Side-chain choices for a minibinder against a Moritella phosphate transport protein

A lone phenylalanine stands out in a site otherwise rich in lysine and arginine. It belongs to the target, the periplasmic component of an ABC-type phosphate transport system from an unclassified Moritella.

The target sequence, which may be one domain of the protein: MAEIVVVVNPLGPDELTRIQVKKLYLGQAKKLPNGNLAKIYELPKQSRLHKDFHALVTGRTPAQVNAYWSKNVFTGLGQKPEVISSTQLLRRKIARNKNAIGYLDIAEVDDSVKIIYRP

The starting design, a minibinder of 85 residues: SLKLKKLTPEEEAAAEAELDDQLERLDPGEAEPFRDPDVRKLLINFYAELNEAFEADDDAAEDAIFAQYYEFIIAEVERVRAQQQ

The two are predicted to dock like this:
């Protein structure tokens, strides 16, 4: 059975709480614990993994996430996650950016990324 | 009518840091209205209360705080922009 995990670059933080991840994905925090700006990656809205990730981590449906970002008072103040078309590409992008964060099926994790939170 | 919660110094400092981080991402002209003292006060209180709700993991409180502040912040920003023309 598929299990979703939150991953970062191996040089990234060792651990984030669910609330820290939720803040990043809902635009209520922009930095990793090291003080650097996070590069936040996400899968497309129609993806089962996108739906399951938000249900577990932010407590919101894809429609509610979209509505939340539409209501972010100053769109220039929030940074929407960058949508990446596949989990394989998302993993590769995280592997190449020390400040990147994303989520994957645990079956798709390899040594190029580091698991920092398991829902 | 919006009644601002009194913040502790720690809460205020954390919210102010978050606001300043957010403003760094805007072009200078876009950031200008948010430097107004009245707008900053609203935003600092907004970020502080929203952070408290997130730390409590309270989705209803998160949504309520957003709804409570949204119209007031927009109104203050637009008033400041009108004064700058």
């Amino acid at each position: 059975m598929a299990e979703i995990v939150v991953v970062v670059n191996p040089l990234g933080p060792d651990e984030l709480t669910r609330i820290q991840v939720k803040k990043l994905y809902l635009g209520q925090a922009k930095k990793l614990p090291n003080g650097n700006l996070a590069k936040i990656y996400e899968l497309p809205k129609q993806s089962r993994l996108h739906k399951d990730f938000h249900a577990l981590v932010t407590g919101r449906t894809p429609a509610q996430v979209n509505a939340y970002w539409s209501k972010n008072v100053f769109t220039g103040l929030g940074q929407k996650p960058e949508v990446i078309s596949s989990t394989q590409l998302l993993r590769r992008k995280i592997a190449r950016n020390k400040n990147a964060i994303g989520y994957l099926d645990i079956a798709e994790v390899d040594d190029s990324v580091k698991i920092i939170y398991r829902p | 009518s919006l009644k601002l919660k009194k913040l502790t110094p720690e809460e205020e400092a954390a919210a102010e840091a978050e606001l300043d981080d957010q403003l760094e991402r805007l072009d200078p002209g876009e950031a200008e209205p948010f430097r107004d003292p009245d707008v900053r006060k609203l935003l600092i209180n907004f970020y502080a209360e929203l952070n408290e709700a997130f730390e409590a993991d309270d989705d209803a409180a998160e949504d309520a705080i957003f709804a409570q502040y949204y119209e007031f912040i927009i109104a203050e920003v637009e008033r400041v922009r009108a004064q700058q023309q």

All structures and outcomes here are computed predictions, with no assay behind them. In the starting model, binder helix 1 lies against target loops around Lys30 and Leu77, helix 2 meets target Lys22 and Lys23, and helix 3 runs from target Arg60 to that phenylalanine, Phe74. Each design is made from the best so far, the incumbent, and compared with it. Mutations always refer to the binder and carry forward only when a design becomes the incumbent.

The first design, p.Glu62Asp, shortens a helix 3 glutamate that forms salt bridges with target Lys22 and Arg60. The mutation is predicted to be about neutral, so the start remains the incumbent. The binder sits differently, with Asp62 hydrogen bonding to target Asn66 and Ser70. A similar outcome can thus conceal a different interface.

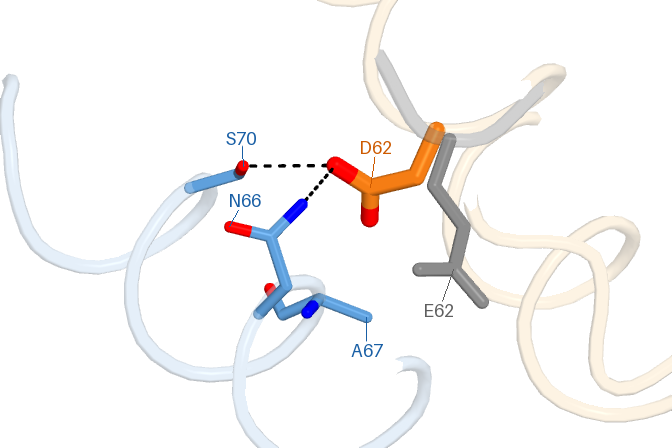
Close-up of p.Glu62Asp, with the old binder laid onto the new pose: old side chain gray, new one orange, and target Asn66, Ala67 and Ser70 blue. Each close-up shows one of several predicted models, with close polar atoms joined by dashes; the text counts only contacts that most of the models share.

In helix 1, p.Gln22Leu replaces a glutamine that hydrogen bonds to target Lys30 and rests against both Lys30 and Leu77. This design is predicted to bind worse. It has no reliable placement on the target. Leucine offers nonpolar surface but lacks an amide, so the lost hydrogen bond may be responsible.

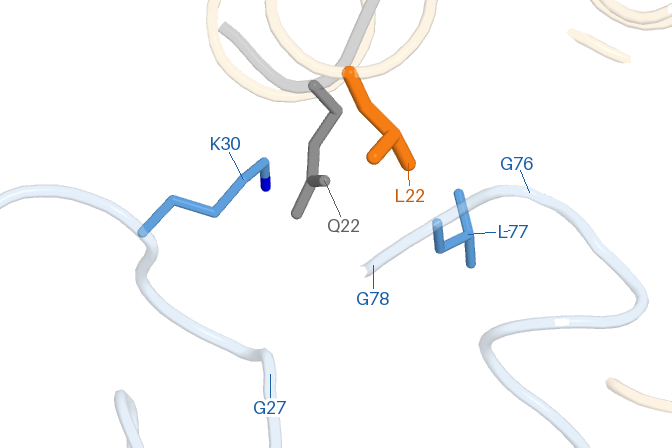
Binder p.Gln22Leu beside target Gly27, Lys30, Gly76, Leu77 and Gly78.

The mutation p.Asp63Trp puts a large aromatic ring in helix 3, where aspartate pairs with target Arg60. It is predicted to be deleterious, and the bound arrangement becomes uncertain. Tryptophan can stack against arginine, but here that possibility apparently does not make up for the missing charge pair.

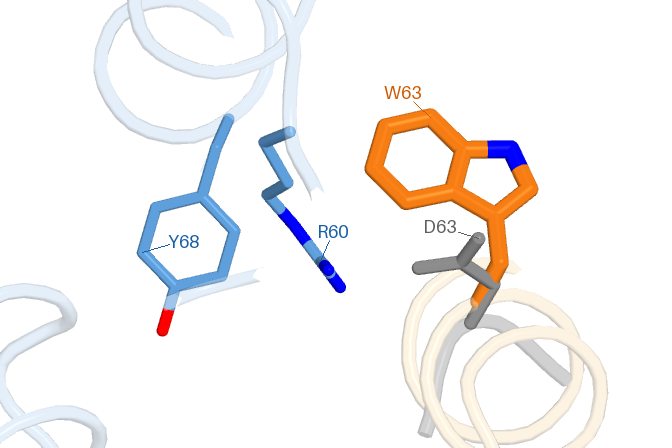
Binder p.Asp63Trp with target Arg60 and Tyr68.

One design combines p.Arg25Lys and p.Phe54Asp. Arg25 in helix 1 touches target Leu37 and the like-charged Lys30, and hydrogen bonds to Gln79. Phe54 in helix 2 nestles against target Lys22, Lys23, Leu26 and Gln28. The pair is predicted to bind worse, with no dependable contacts to inspect. Losing the ring is a plausible cause, although the two effects cannot be separated.

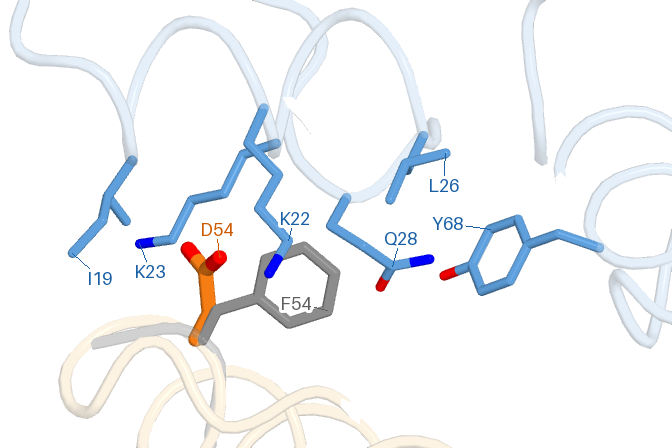
Binder p.Phe54Asp laid onto the earlier pose, with target Ile19, Lys22, Lys23, Leu26, Gln28 and Tyr68.

Together, p.Gln22Met and p.Arg25Leu make two helix 1 positions nonpolar, replacing the hydrogen bond partners of target Lys30 and Gln79. The combination is predicted to be deleterious. Where the binder sits is unclear. Both replacements of Gln22 fit a need for its amide, but here the change at position 25 could also contribute.

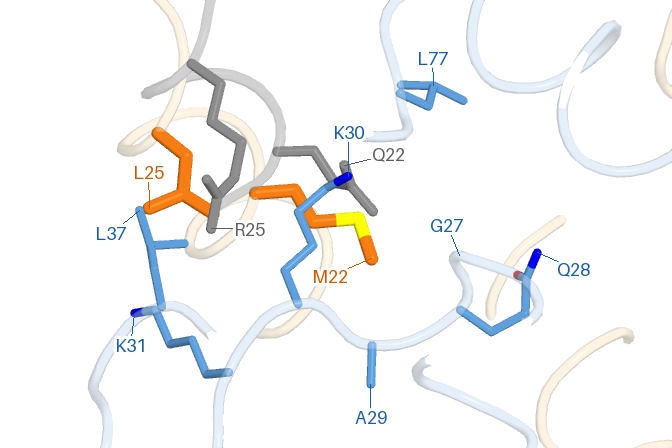
Binder p.Gln22Met and p.Arg25Leu near target Gly27 through Lys31, Leu37 and Leu77.

In helix 2, p.Asn51Val removes an asparagine that hydrogen bonds to target Lys23. The design is predicted to bind worse and finds no convincing orientation. Valine's side chain cannot accept that bond, and its branching close to the backbone is a modest handicap in helices. Either could matter.

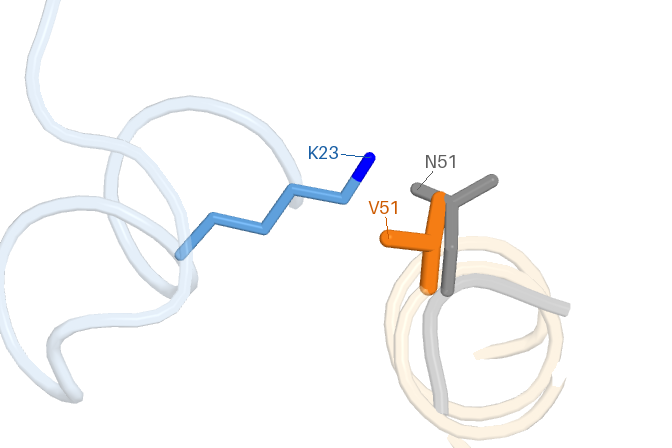
Binder p.Asn51Val laid onto the earlier pose, next to target Lys23.

One turn along, p.Glu55Arg reverses the charge of a residue that forms a salt bridge with the same target Lys23. The reversal is predicted to be deleterious. The modelled complex is too uncertain to read, but an arginine facing lysine probably turns attraction into repulsion.

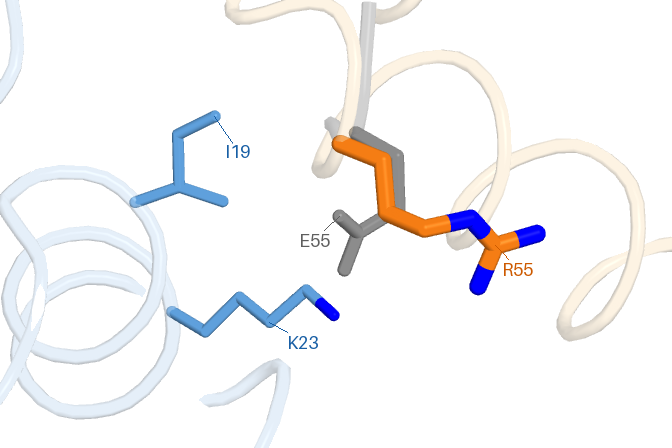
Binder p.Glu55Arg laid onto the earlier pose, with target Ile19 and Lys23.

With p.Asn51Leu, a different side chain replaces the asparagine bonded to target Lys23. This design is also predicted to bind worse, again without a trustworthy placement. Leucine suits helices well, so the better explanation is probably what it shares with valine: neither offers the lysine a polar partner.

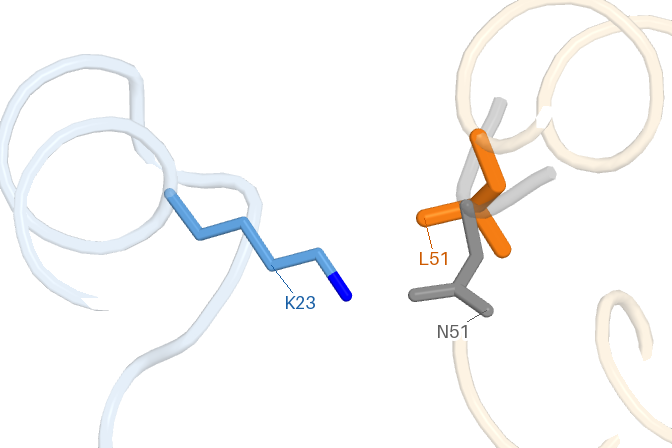
Binder p.Asn51Leu beside target Lys23.

In the loop after helix 2, p.Asp57Asn neutralizes an aspartate that bridges target Arg18 and Lys22. The mutation is predicted to be deleterious and leaves the binding mode unresolved. Because asparagine is nearly the same size and shape, the comparison points to the negative charge as the useful feature.

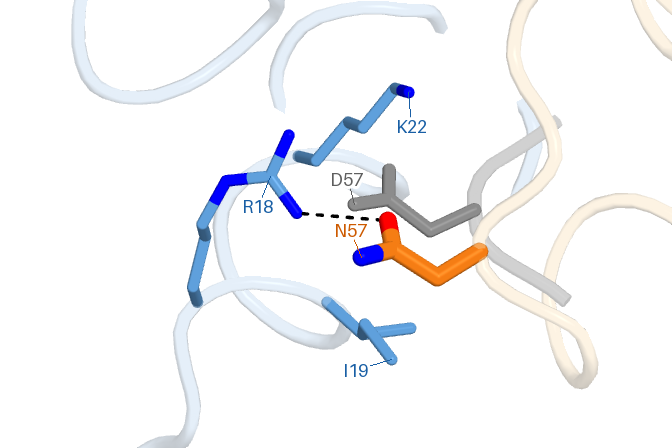
Binder p.Asp57Asn with target Arg18, Ile19 and Lys22.

Back in helix 1, p.Glu18Phe replaces a glutamate that only grazes target Gln28 and Ala29. The design is predicted to bind better and becomes the incumbent. Phe18 lies against target Gln28, while packing is lost between binder Asp21 and target Lys31 and between binder Ile73 and target Phe74. The ring probably covers loop surface that the glutamate left largely unused.

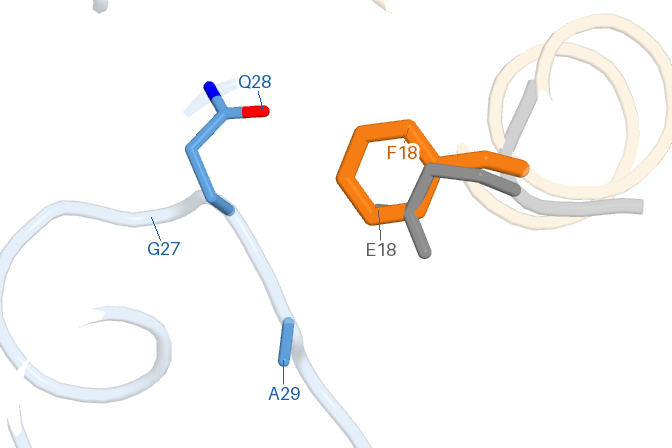
Binder p.Glu18Phe beside target Gly27, Gln28 and Ala29.

With Phe18 in place, p.Asp63Leu and p.Ile74His alter helix 3. Binder Asp63 pairs with target Arg60, and binder Ile74 now leans on target Phe74. This design is predicted to bind worse. Leu63 only brushes Arg60 and His74 holds no consistent contact, although binder Gln22 gains a hydrogen bond to the target Leu77 backbone and binder Arg25 gains packing against target Lys30. Either mutation could be costly, and both designs that change Asp63 fit a preference for its charge.

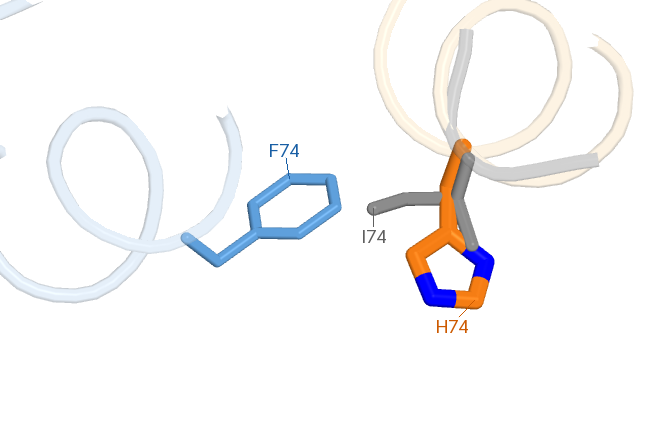
Binder p.Ile74His next to target Phe74.

The single mutation p.Phe54Glu puts an acid where the ring meets target Lys22, Lys23, Leu26 and Gln28. It is predicted to be strongly deleterious, and no credible bound arrangement emerges. Nearby lysines might seem to invite an acid, but their charges sit at the ends of long hydrocarbon chains. Those chains and Leu26 probably form a nonpolar patch, which also fits the earlier design containing Asp54.

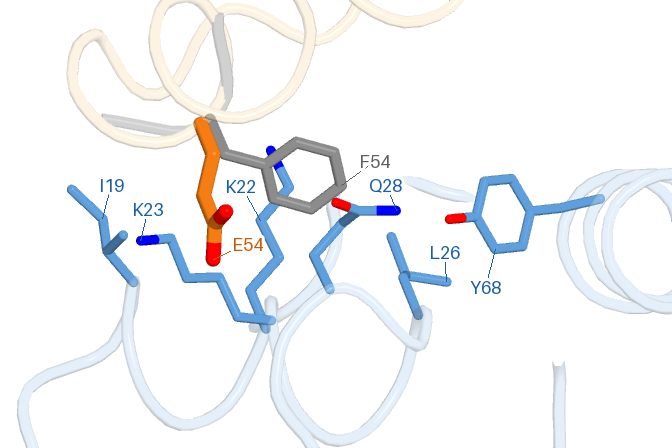
Binder p.Phe54Glu laid onto the earlier pose, among target Ile19, Lys22, Lys23, Leu26, Gln28 and Tyr68.

In helix 1, p.Phe18Ala and p.Asp21Gly shrink the ring against target Gln28 and the acid paired with target Lys31. The design is predicted to bind far worse. Neither new residue stays in touch with the target. Lost packing, a lost salt bridge and glycine's tendency to loosen helices may all contribute, in unknown proportions.

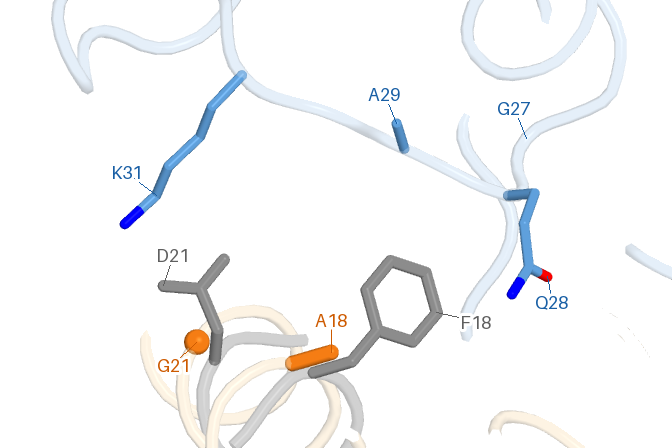
Binder p.Phe18Ala and p.Asp21Gly with target Gly27, Gln28, Ala29 and Lys31.

Near the beginning of helix 3, p.Asp59Pro replaces an aspartate that forms salt bridges with target Lys22 and Arg60. The mutation is predicted to be beneficial and joins Phe18 in the incumbent. Pro59 makes only glancing contact with target Lys22, Thr58, Gly59 and Arg60, so the contacts do not explain the gain. Proline often suits a helix's first turn and may stiffen this one, while neighbouring acids could still satisfy the target's charges.

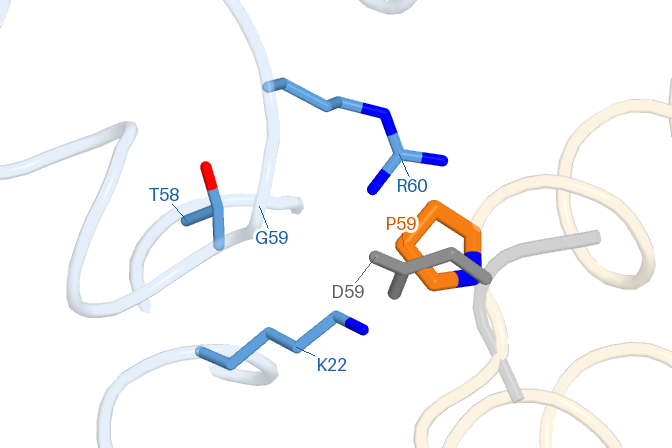
Binder p.Asp59Pro near target Lys22, Thr58, Gly59 and Arg60.

Farther along helix 3, p.Ile74Met exchanges the branched side chain touching target Phe74 for a flexible one. It is predicted to be roughly neutral, and the incumbent keeps isoleucine. Met74 rests on the same ring, suggesting that either nonpolar residue can serve in this background.

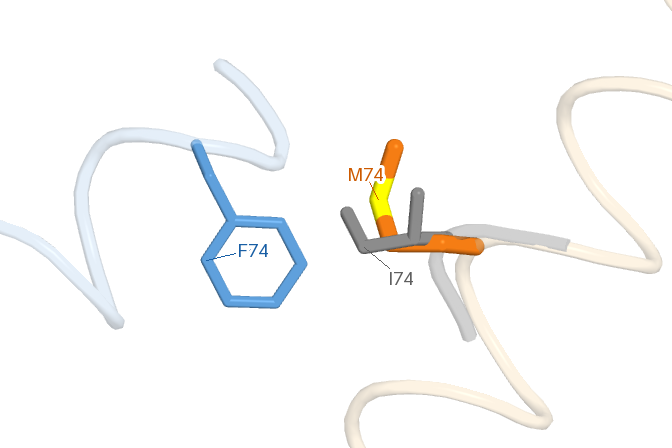
Binder p.Ile74Met beside target Phe74.

The pair p.Phe34Thr and p.Phe66Asn makes two aromatic positions polar. Phe34, in a binder loop, contacts target Leu77, and Phe66, in helix 3, lies against target Tyr68, Lys71 and Asn72. The design is predicted to bind better, so both mutations enter the incumbent. Asn66 hydrogen bonds to target Tyr68 and Lys71, while Thr34 just skims target Thr75 and Leu77.

Packing shifts elsewhere too. Binder Phe18 and Leu19 reach target Leu77, and binder Leu43 meets target Thr75, while binder Tyr47 and Tyr70 let go of target Leu77 and Lys71, respectively. The new hydrogen bonds, a better seating of the helices or both may explain the gain, and neither mutation can be credited alone.

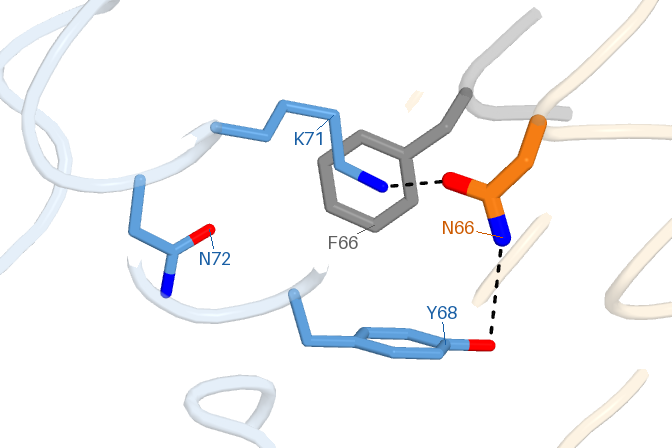
Binder p.Phe66Asn with target Tyr68, Lys71 and Asn72.

Next, p.Asn66Leu replaces the amide bonded to target Tyr68 and Lys71 with a nonpolar group of similar size. This design is predicted to bind far worse. Leu66 touches Tyr68 but makes neither hydrogen bond. Binder Tyr70 and Ile73 gain packing against target Lys71 and Thr75, respectively, but binder Phe18 loses target Ala29 and Leu77, and binder Leu19 also loses Leu77. In this background, the asparagine's bonds appear to support the wider fit.

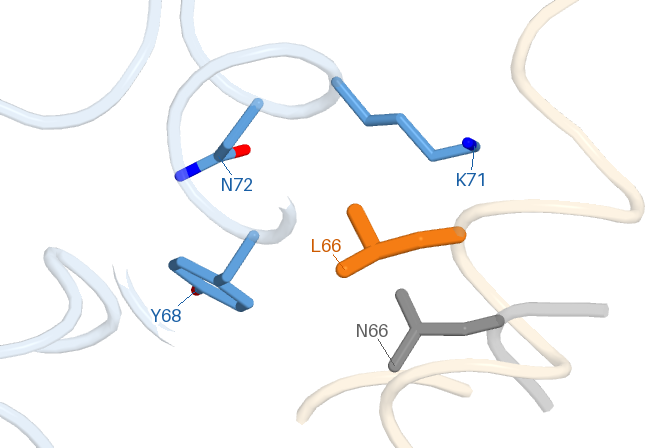
Binder p.Asn66Leu with target Tyr68, Lys71 and Asn72.

The mutation p.Ile74Met returns, now alongside Thr34 and Asn66, with the isoleucine still against target Phe74. This time it is predicted to be strongly deleterious. Met74 has no lasting contact, binder Phe18 loses target Ala29 and Leu77, and binder Leu43 loses target Thr75, although binder Tyr70 regains target Lys71. The rearranged interface may depend more on isoleucine's shape. A substitution tolerated in one background need not be tolerated in another.

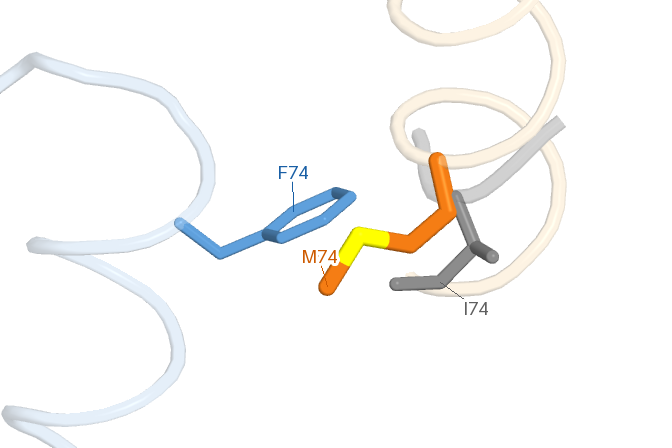
Binder p.Ile74Met next to target Phe74.

The best design overall carries p.Glu18Phe, p.Phe34Thr, p.Asp59Pro and p.Phe66Asn. It is predicted to bind far better than the start, and its interface is modelled with confidence.

Its sequence: SLKLKKLTPEEEAAAEAFLDDQLERLDPGEAEPTRDPDVRKLLINFYAELNEAFEADDPAAEDAINAQYYEFIIAEVERVRAQQQ

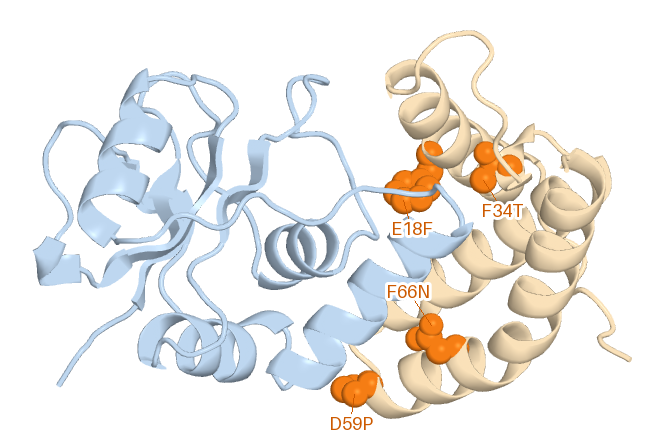
The whole final complex, with the target pale blue, the binder pale orange and side chains that differ from the start as orange spheres.

Against this target, the predictions favor acids facing the charged ends of its lysines and arginines: binder Glu55 for target Lys23, and binder Asp57 for target Arg18 and Lys22. Binder Asp63 serves target Arg60 in the same way. Binder Asp21 and Glu62 also form salt bridges, though the evidence that they are needed is less direct. Amides are favored at binder positions 22, 51 and 66, where they hydrogen bond to target Lys30, Lys23, and Tyr68 with Lys71, respectively.

For packing, the predictions favor an aromatic ring at binder position 54 against the patch around target Leu26, another at 18 against target Gln28 and Leu77, and isoleucine at 74 against target Phe74. Proline is preferred to aspartate at binder position 59, and Thr34 is supported only in company with Asn66. The changes to avoid are an acid at 54, nonpolar replacements for the three amides, loss of negative charge at 55, 57 or 63, trimming 18 and 21 together, and methionine at 74 once Thr34 and Asn66 are present.